The target is cytidine deaminase from Bacillota.

Target sequence: MENHELVALAKTAMERAYAPYSKFQVGAALLAKDGRVFLGCNVENASFGATICAERTAATKAVSEGAREFEKIAIVAGSGDYAAPCGICRQFLYEFMPDGEVILDSDEEGMKVVRLNDFLPMGFRGEDIK

Starting binder sequence: QRKYSDEELIEIIREFVEEYLEENGYANLYQIWNAFFEEYPYIAKQLIRKFGFHSVLAVIEYLI

A model of the two together, with the target as the first chain:
Amino acid sequence: MENHELVALAKTAMERAYAPYSKFQVGAALLAKDGRVFLGCNVENASFGATICAERTAATKAVSEGAREFEKIAIVAGSGDYAAPCGICRQFLYEFMPDGEVILDSDEEGMKVVRLNDFLPMGFRGEDIK
Amino acid sequence: QRKYSDEELIEIIREFVEEYLEENGYANLYQIWNAFFEEYPYIAKQLIRKFGFHSVLAVIEYLI
């Protein structure tokens, strides 16, 4: 699976976002190490605590289908600009892809690949919590 | 185009939220987000580039 193909899949997922309140769509496409791809979009709720971001939607689908090792995740936004993984999702994804990559896309600046770990200035690992 | 530090970006949205609440009273986070994105789309995009969209909403929720 090429990175540009994963970005294209994330864009198809973004079109299905349920974002009536913010009107801001995000899509994600997660590549598991077993080769499966899991799509996600943001699903908003009037109560923010019940809102689920696109990358966590994709990750929870992957785990619920038995994929627990992730290789990379593409994240795209309706603005056509880069959208970093959200803070809670950086930690969530780190559980399953500590050495994984995040693929971002911008209509103006192109695709870029960033290590997940570069988004975690103070990341926690399970070993640090003991 | 001016480059903002993480701290500057957070301060800008914090000040916006505080002023919005002072002028309008109670508001939910989506009303504030929509107003912020309309008025400061460049800053909103920089926040999303650095922190992610869900995190921007979480910051607004924390401040209200």
């Amino acid at each position: 699976m090429e990175n540009h193909e994963l970005v294209a899949l994330a864009k198809t997922a973004m079109e299905r976002a349920y974002a009536p309140y913010s009107k801001f769509q995000v899509g994600a496409a997660l590549l598991a190490k077993d080769g499966r791809v899991f799509l996600g979009c943001n699903v908003e709720n009037a109560s923010f605590g019940a809102t689920i971001c696109a990358e966590r939607t994709a990750a929870t689908k992957a785990v619920s289908e038995g994929a627990r090792e992730f290789e990379k995740i593409a994240i795209v936004a309706g603005s056509g600009d880069y959208a970093a993984p959200c803070g809670i999702c950086r930690q969530f994804l780190y559980e399953f892809m500590p050495d994984g990559e995040v693929i971002l896309d911008s209509d103006e600046e192109g695709m870029k690949v960033v290590r997940l770990n570069d988004f975690l200035p103070m990341g926690f690992r399970g070993e640090d919590i003991k | 185009q001016r480059k903002y530090s993480d701290e500057e970006l957070i301060e800008i949205i914090r000040e916006f939220v505080e002023e919005y609440l002072e002028e309008n009273g109670y508001a939910n986070l989506y009303q504030i987000w929509n107003a912020f994105f309309e008025e400061y789309p460049y800053i909103a995009k920089q926040l999303i580039r650095k922190f992610g969209f869900h995190s921007v909403l979480a910051v607004i929720e924390y401040l209200i």

Every structure and binding effect described here is a computational prediction, not a measurement.

Q: What happens to binding when the binder carries Tyr30→Leu/His54→Val?

A: It likely falls sharply. In the starting binder, Tyr30 on helix 2 rests against the target's Tyr21, Ser22 and Ala46 and hydrogen-bonds to Thr51 and the Asn45 backbone. His54, on binder helix 4, meets target Phe48, Thr51, Cys53 and Cys86. Neither smaller side chain can hydrogen-bond, which may matter, but the variant has no reliable placement on the target and neither mutation can be singled out.

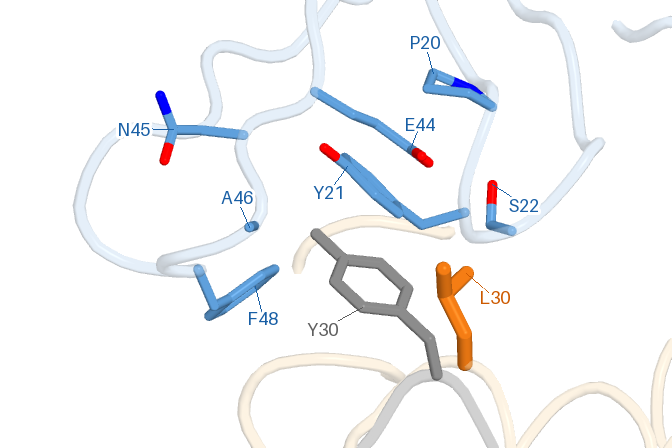
Tyr30→Leu overlaid on the earlier pose, with the old side chain gray, the new one orange and target residues, including Tyr21 and Asn45, blue. These views use one predicted model apiece and draw its polar contacts as dashes; the text follows the consensus of the predictions, so the two can differ.

Q: Is the binder worse after Phe53→Gln than the best design so far?

A: Yes, it is predicted to bind worse. Phe53, on binder helix 4, lies against target Ser22, Phe24 and Val26. Glutamine keeps Phe24 and hydrogen-bonds to Ser22, but binder Trp33 loses its contacts with both. The flexible amide may support this cluster less well than the ring.

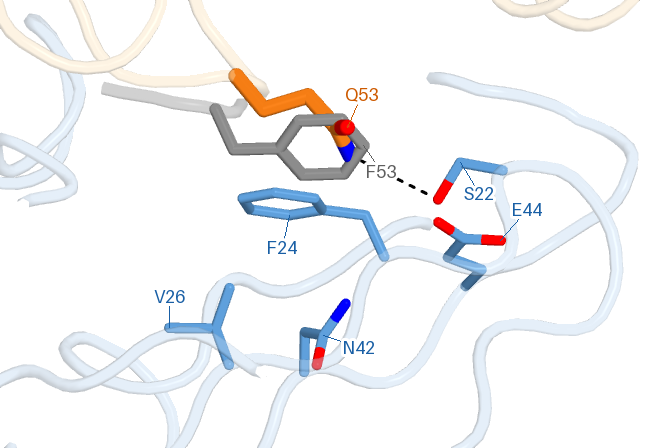
Phe53→Gln beside target Ser22, Phe24 and Val26.

Q: How does Lys45→Tyr/Lys50→Ile look for binding?

A: Poor; predicted binding deteriorates greatly. On binder helix 3, Lys45 only grazes target Asp81, and Lys50 hydrogen-bonds through its backbone to target Arg90. Two positive charges disappear, but the old contacts do not explain so large a drop, and no dependable complex emerges.

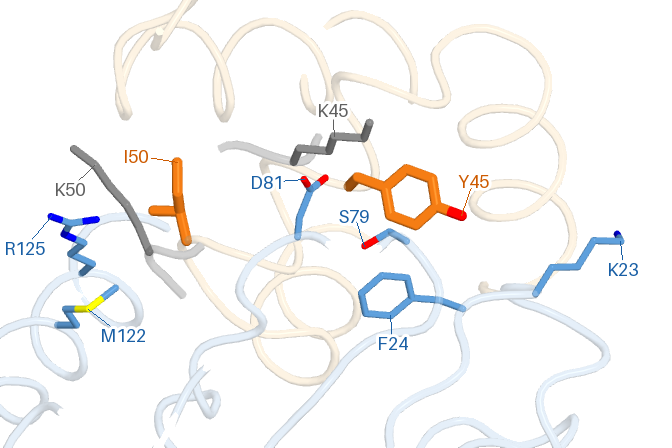
Lys45→Tyr/Lys50→Ile with target Phe24, Ser79 and Asp81.

Q: Would you expect Tyr30→Trp/Lys45→His to loosen the binder's hold?

A: No, the modelled hold is about the same. Binder Trp30 still lies against target Tyr21 and Ser22 and bonds to the Asn45 backbone. It trades the Thr51 hydrogen bond for one to the Ala46 backbone and adds contact with Glu44, while binder His45 just brushes target Ser79. Another hydrogen-bonding aromatic seems acceptable at position 30, but neither mutation is kept.

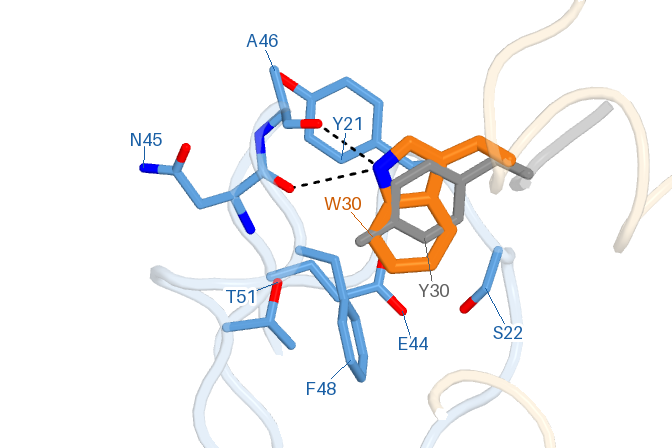
Tyr30→Trp among target Tyr21, Ser22, Glu44, Asn45 and Ala46.

Q: Is the interaction likely to be reinforced by Phe53→Val?

A: No, it is likely undermined. Valine reaches target Phe24 but not Ser22 or Val26, and binder Tyr30 loses its contacts with target Ser22 and Thr51. Binder His54 gains target Asn42 and Glu44, apparently without making up for a short, branched side chain that covers too little of the patch.

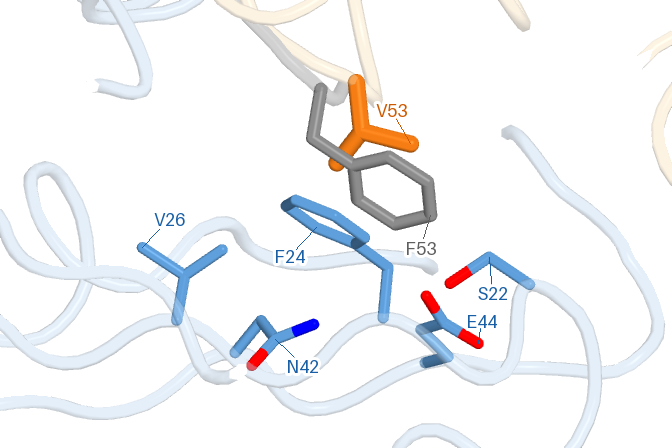
Phe53→Val near target Ser22, Phe24 and Val26.

Q: What happens to binding in the Tyr30→Phe/Arg49→Leu variant?

A: It likely drops steeply, and the binder's placement becomes uncertain. Phenylalanine lacks the hydrogen-bonding hydroxyl of binder Tyr30. Arg49, on binder helix 3, lies against target Tyr82 and forms salt bridges with Asp81 and Glu109, which uncharged leucine cannot reproduce. Either loss could be responsible.

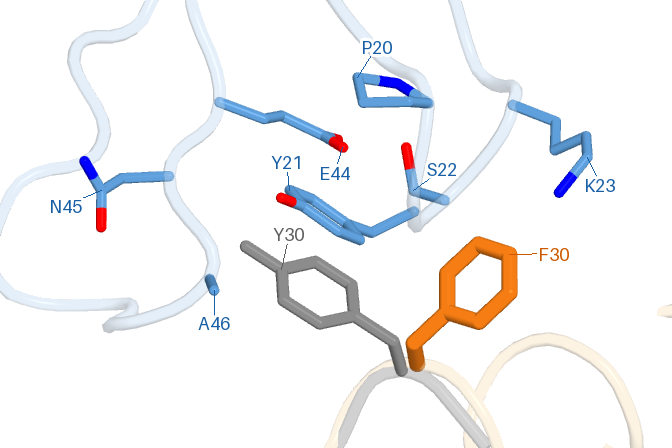
Tyr30→Phe overlaid on the earlier pose, near target Tyr21, Ser22 and Asn45.

Q: Does Ile48→Pro make a worse binder than the best design so far?

A: Yes, predicted binding is far worse, with no trustworthy pose. Ile48, on binder helix 3, nestles against target Phe24 and Ala83 and shares a backbone hydrogen bond with Ala84. Proline offers less hydrophobic reach and tends to distort helices, so it probably fits this spot poorly.

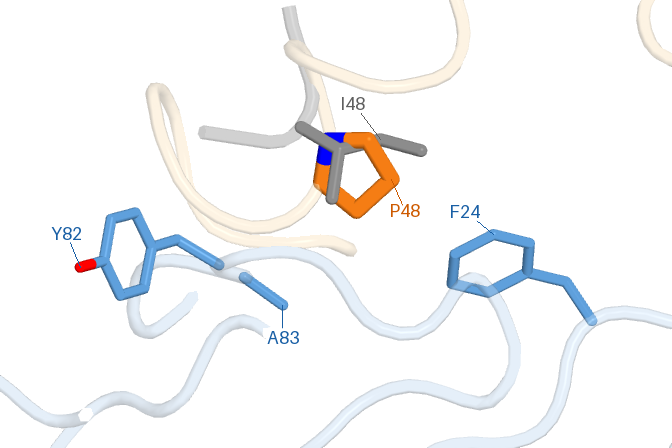
Ile48→Pro overlaid on the earlier pose, beside target Phe24, Tyr82 and Ala83.

Q: How does Phe53→Val/Leu57→Gly look for binding?

A: Very poor; binding is expected to deteriorate badly, and the complex cannot be modelled with confidence. Valine at binder position 53 is already unfavorable alone. Glycine also removes the Leu57 side chain that meets target Phe48 and may destabilize binder helix 4, plausibly deepening the loss.

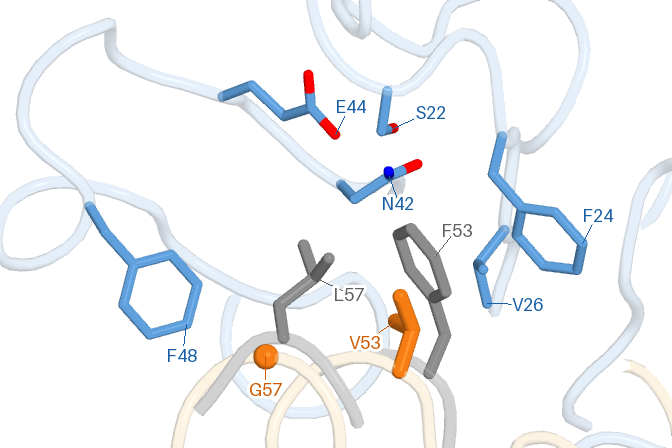
Phe53→Val/Leu57→Gly overlaid on the earlier pose, with target Phe24 and Phe48.

Q: Would you expect Arg49→Trp/Glu61→Leu to loosen the hold on the target?

A: Yes, the predicted hold loosens greatly, leaving no convincing pose. Tryptophan cannot replace binder Arg49's salt bridges to target Asp81 and Glu109. Glu61, on binder helix 4, touches target Phe48. Both variants lacking Arg49 fare badly, which suggests that its charge matters, though neither isolates it.

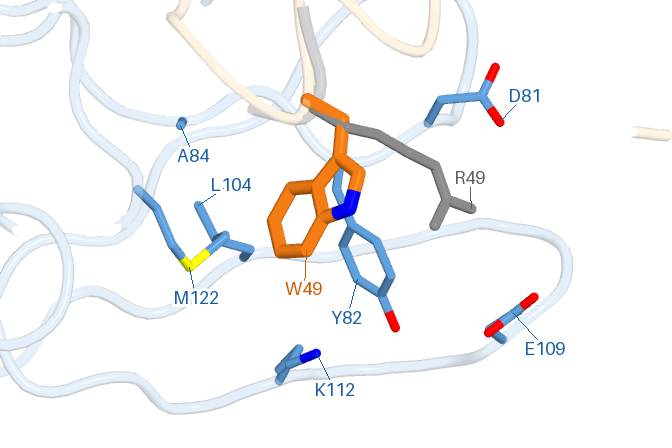
Arg49→Trp near target Asp81, Tyr82 and Glu109.

Q: Is Ser55→Asp likely to reinforce the interaction?

A: Yes, it is likely reinforced, and this variant becomes the best design so far. Like serine, Asp55 on binder helix 4 touches target Cys86 and hydrogen-bonds to the Gly87 backbone. Binder Phe53 loses target Val26, so the contacts alone do not explain the gain. However, Gly87 begins a target helix, where exposed backbone NH groups may favor a negatively charged acceptor.

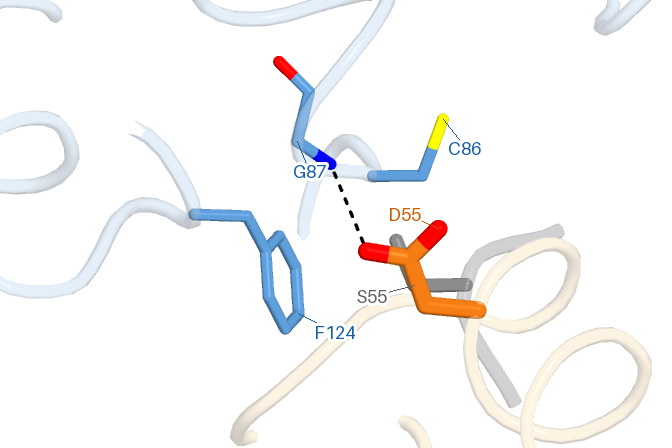
Ser55→Asp beside target Cys86, Gly87 and Phe124.

Q: What happens to binding when Phe36→Leu/Ile48→Pro is added to the Asp55 design?

A: It likely goes far down. Position 36, on binder helix 2, makes no consistent target contact before or after. Binder Pro48 retains target Phe24 and the backbone bond to Ala84 but loses Ala83. Since proline is also damaging alone, it is the likelier cause, and the backbone bond seems insufficient without the original packing.

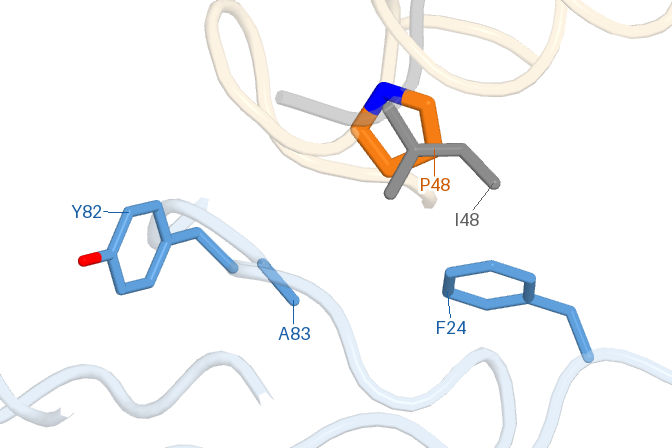
Ile48→Pro with target Phe24, Tyr82 and Ala83.

Q: Is the binder worse after Phe53→Tyr/Leu57→Ala than the best design so far?

A: Yes, it is computed to bind far worse. Binder Tyr53 still meets target Ser22 and Phe24, and binder Ala57 still meets target Phe48. Nearby, though, binder Trp33 loses target Phe24 and its bond to Ser22, and binder His54 loses target Thr51. The added hydroxyl may crowd the site, or alanine may cover too little of Phe48.

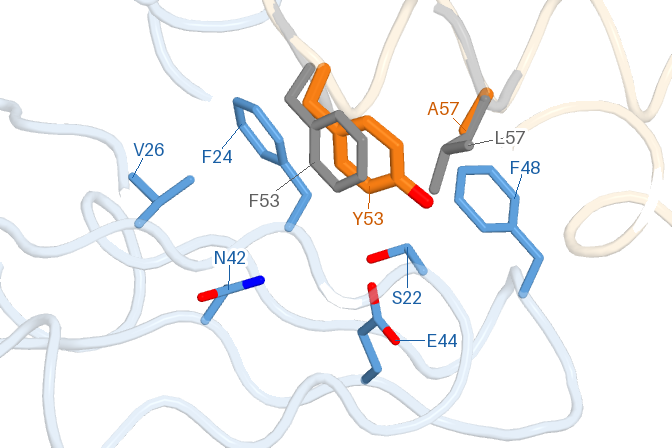
Phe53→Tyr/Leu57→Ala near target Ser22, Phe24 and Phe48.

Q: How does Phe53→Leu/Glu61→Met look for binding?

A: Unremarkable, with predicted binding about unchanged, so the pair is not kept. Binder Leu53 holds target Phe24 but not Ser22, and binder Met61 touches target Phe48 as glutamate does. A new contact between binder Phe37 and target Phe24 may offset losses elsewhere, including binder Tyr30's bond to target Asn45. A ring at position 53 appears dispensable in this setting.

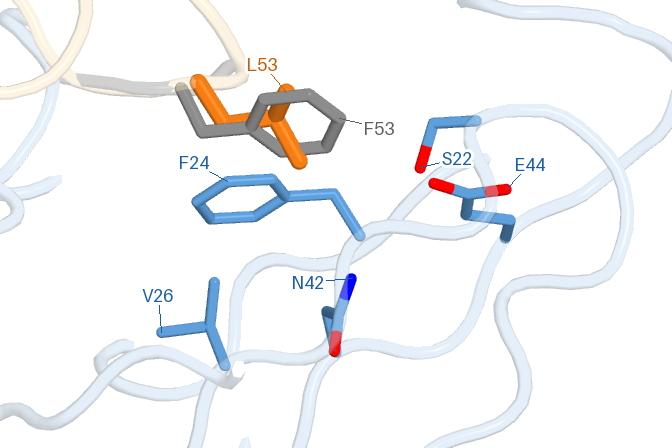
Phe53→Leu beside target Ser22, Phe24 and Val26.

Q: Would you expect Tyr30→Phe/Phe53→Met to loosen the binder's hold?

A: Yes, the modelled hold loosens greatly. Binder Phe30 stays against target Tyr21 and Ser22 but cannot bond to the Asn45 backbone, while binder Met53 keeps only target Phe24. The binder's Trp33 and Ala58 also lose contacts. Both Phe30 variants fare badly, pointing to the missing hydroxyl, although each carries a second mutation.

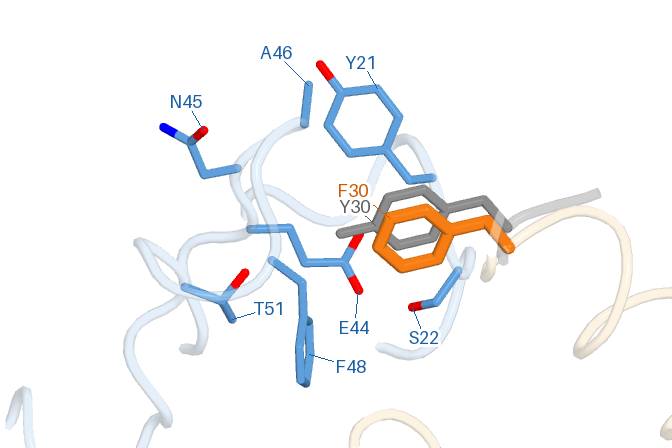
Tyr30→Phe among target Tyr21, Ser22, Asn45 and Thr51.

Q: Is the interaction likely to be reinforced by Phe53→His/Tyr62→Phe?

A: Yes, it is likely reinforced, and both mutations join Asp55 in the best design so far. Binder His53 rests on target Phe24 and hydrogen-bonds to Ser22. Glutamine makes those same contacts yet fares worse, so any benefit may come from combining a flat ring with a polar group. Position 62, on binder helix 4, has no lasting target contact but could contribute indirectly. Binder Trp33 loses target Phe24 here too, so that contact seems expendable.

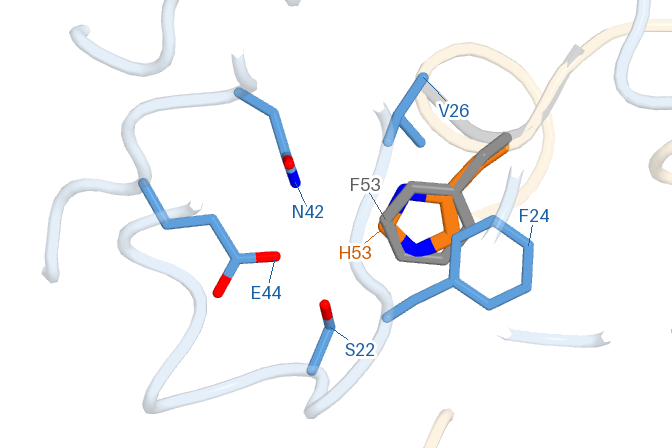
Phe53→His with target Ser22, Phe24 and Val26.

Q: What happens to binding in the Asp6→Asn/Leu57→Tyr variant?

A: It likely falls sharply, and no reliable complex is predicted. Asp6, on binder helix 1, has no regular contact with the target, whereas binder Leu57 lies against target Phe48. A bulky, polar-tipped tyrosine may not fit there, although the two effects are not separated.

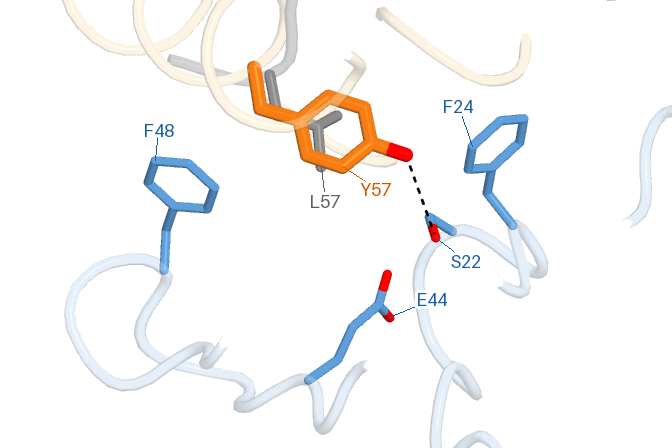
Leu57→Tyr near target Phe24, Glu44 and Phe48.

Q: Does Asp6→Asn/Ile48→Leu give a worse binder than the best design so far?

A: Yes, it is predicted to bind far worse. Binder Leu48 keeps target Phe24 and the Ala84 backbone bond but, like proline, loses Ala83. Packing against target Asp81 also shifts from binder Arg49 to Lys45. Isoleucine's particular branching may matter. Binder Asn6 stays off the interface, but it appears in two poor variants and cannot be cleared.

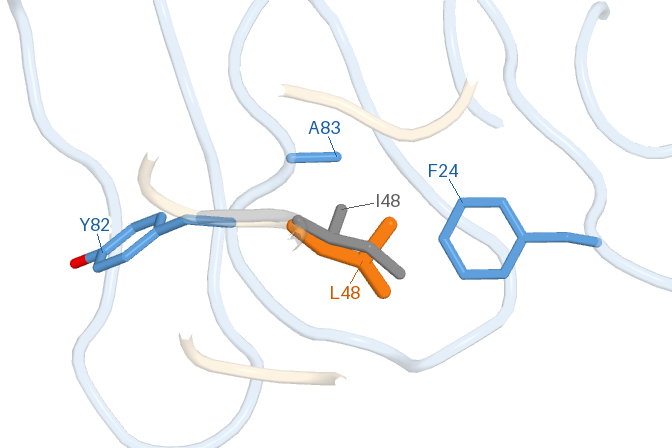
Ile48→Leu beside target Phe24, Tyr82 and Ala83.

Q: How does Asn34→Val/Val59→Ile look for binding?

A: Promising: predicted binding improves, and both mutations are carried forward. On binder helix 2, Asn34's hydrogen bond to the target's Tyr21 backbone gives way to Val34 packing against target Ser22. Position 59, on binder helix 4, makes no persistent target contact, though isoleucine might fill out the binder's own core. Either mutation could supply the gain, which comes even as binder His53 loses its bond to target Ser22.

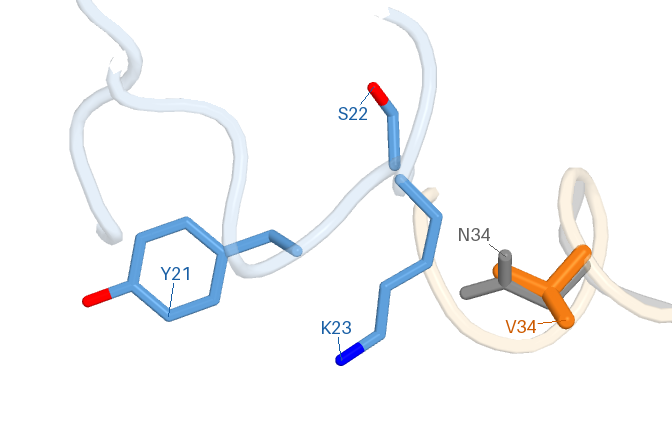
Asn34→Val near target Tyr21, Ser22 and Lys23.

Q: Would you expect Asp55→Met to loosen the hold on the target?

A: Yes, the computed hold loosens greatly. Binder Met55 still touches target Cys86 but loses the hydrogen bond to the Gly87 backbone. Aspartate outperforms serine and methionine falls far behind aspartate, suggesting that the start of this target helix favors a short, strong hydrogen-bond acceptor.

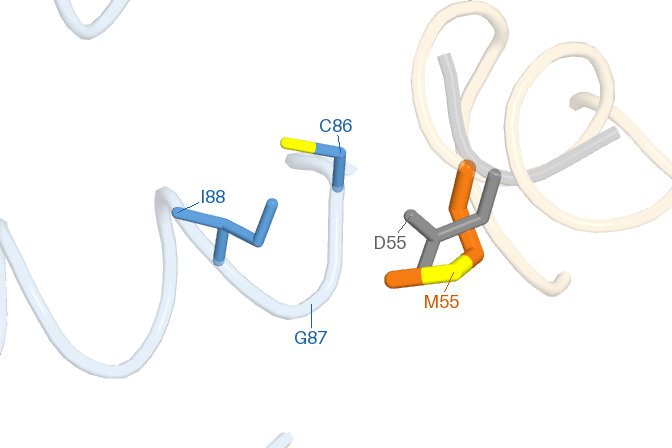
Asp55→Met beside target Cys86, Gly87 and Ile88.

The best design overall carries Asn34→Val/Phe53→His/Ser55→Asp/Val59→Ile/Tyr62→Phe. It is predicted to bind far better than the starting binder, and its interface is modelled with confidence.

Final binder sequence: QRKYSDEELIEIIREFVEEYLEENGYANLYQIWVAFFEEYPYIAKQLIRKFGHHDVLAIIEFLI

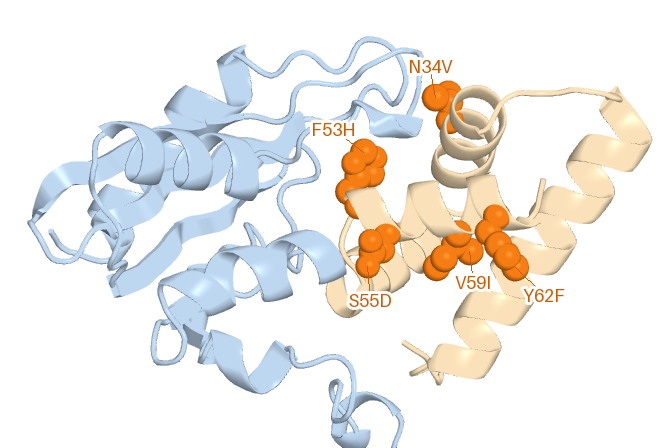
The whole final complex, with the target pale blue, the binder pale orange and side chains that differ from the start as orange spheres.

The predictions favor a binder with aspartate at position 55, facing the backbone of target Gly87, and isoleucine at 48, against target Phe24 and Ala83. At binder position 53 they favor a side chain that covers target Phe24: histidine appears in the best design, and phenylalanine or leucine is workable.

On the less certain evidence of paired mutations, they also favor a hydrogen-bonding aromatic at binder position 30 near target Asn45, arginine at 49 for target Asp81 and Glu109, and leucine at 57 against target Phe48, which binder Leu29, Tyr30, His54 and Ala58 also surround. Binder Val34 joins Trp33 at target Ser22, though its benefit is seen only together with Ile59.

The predictions argue against proline at binder position 48, glutamine or valine at 53, and methionine at 55. More tentatively, they discourage leucine at 48, removing the hydrogen-bonding group at 30 or the charge at 49, and making residue 57 much smaller or larger.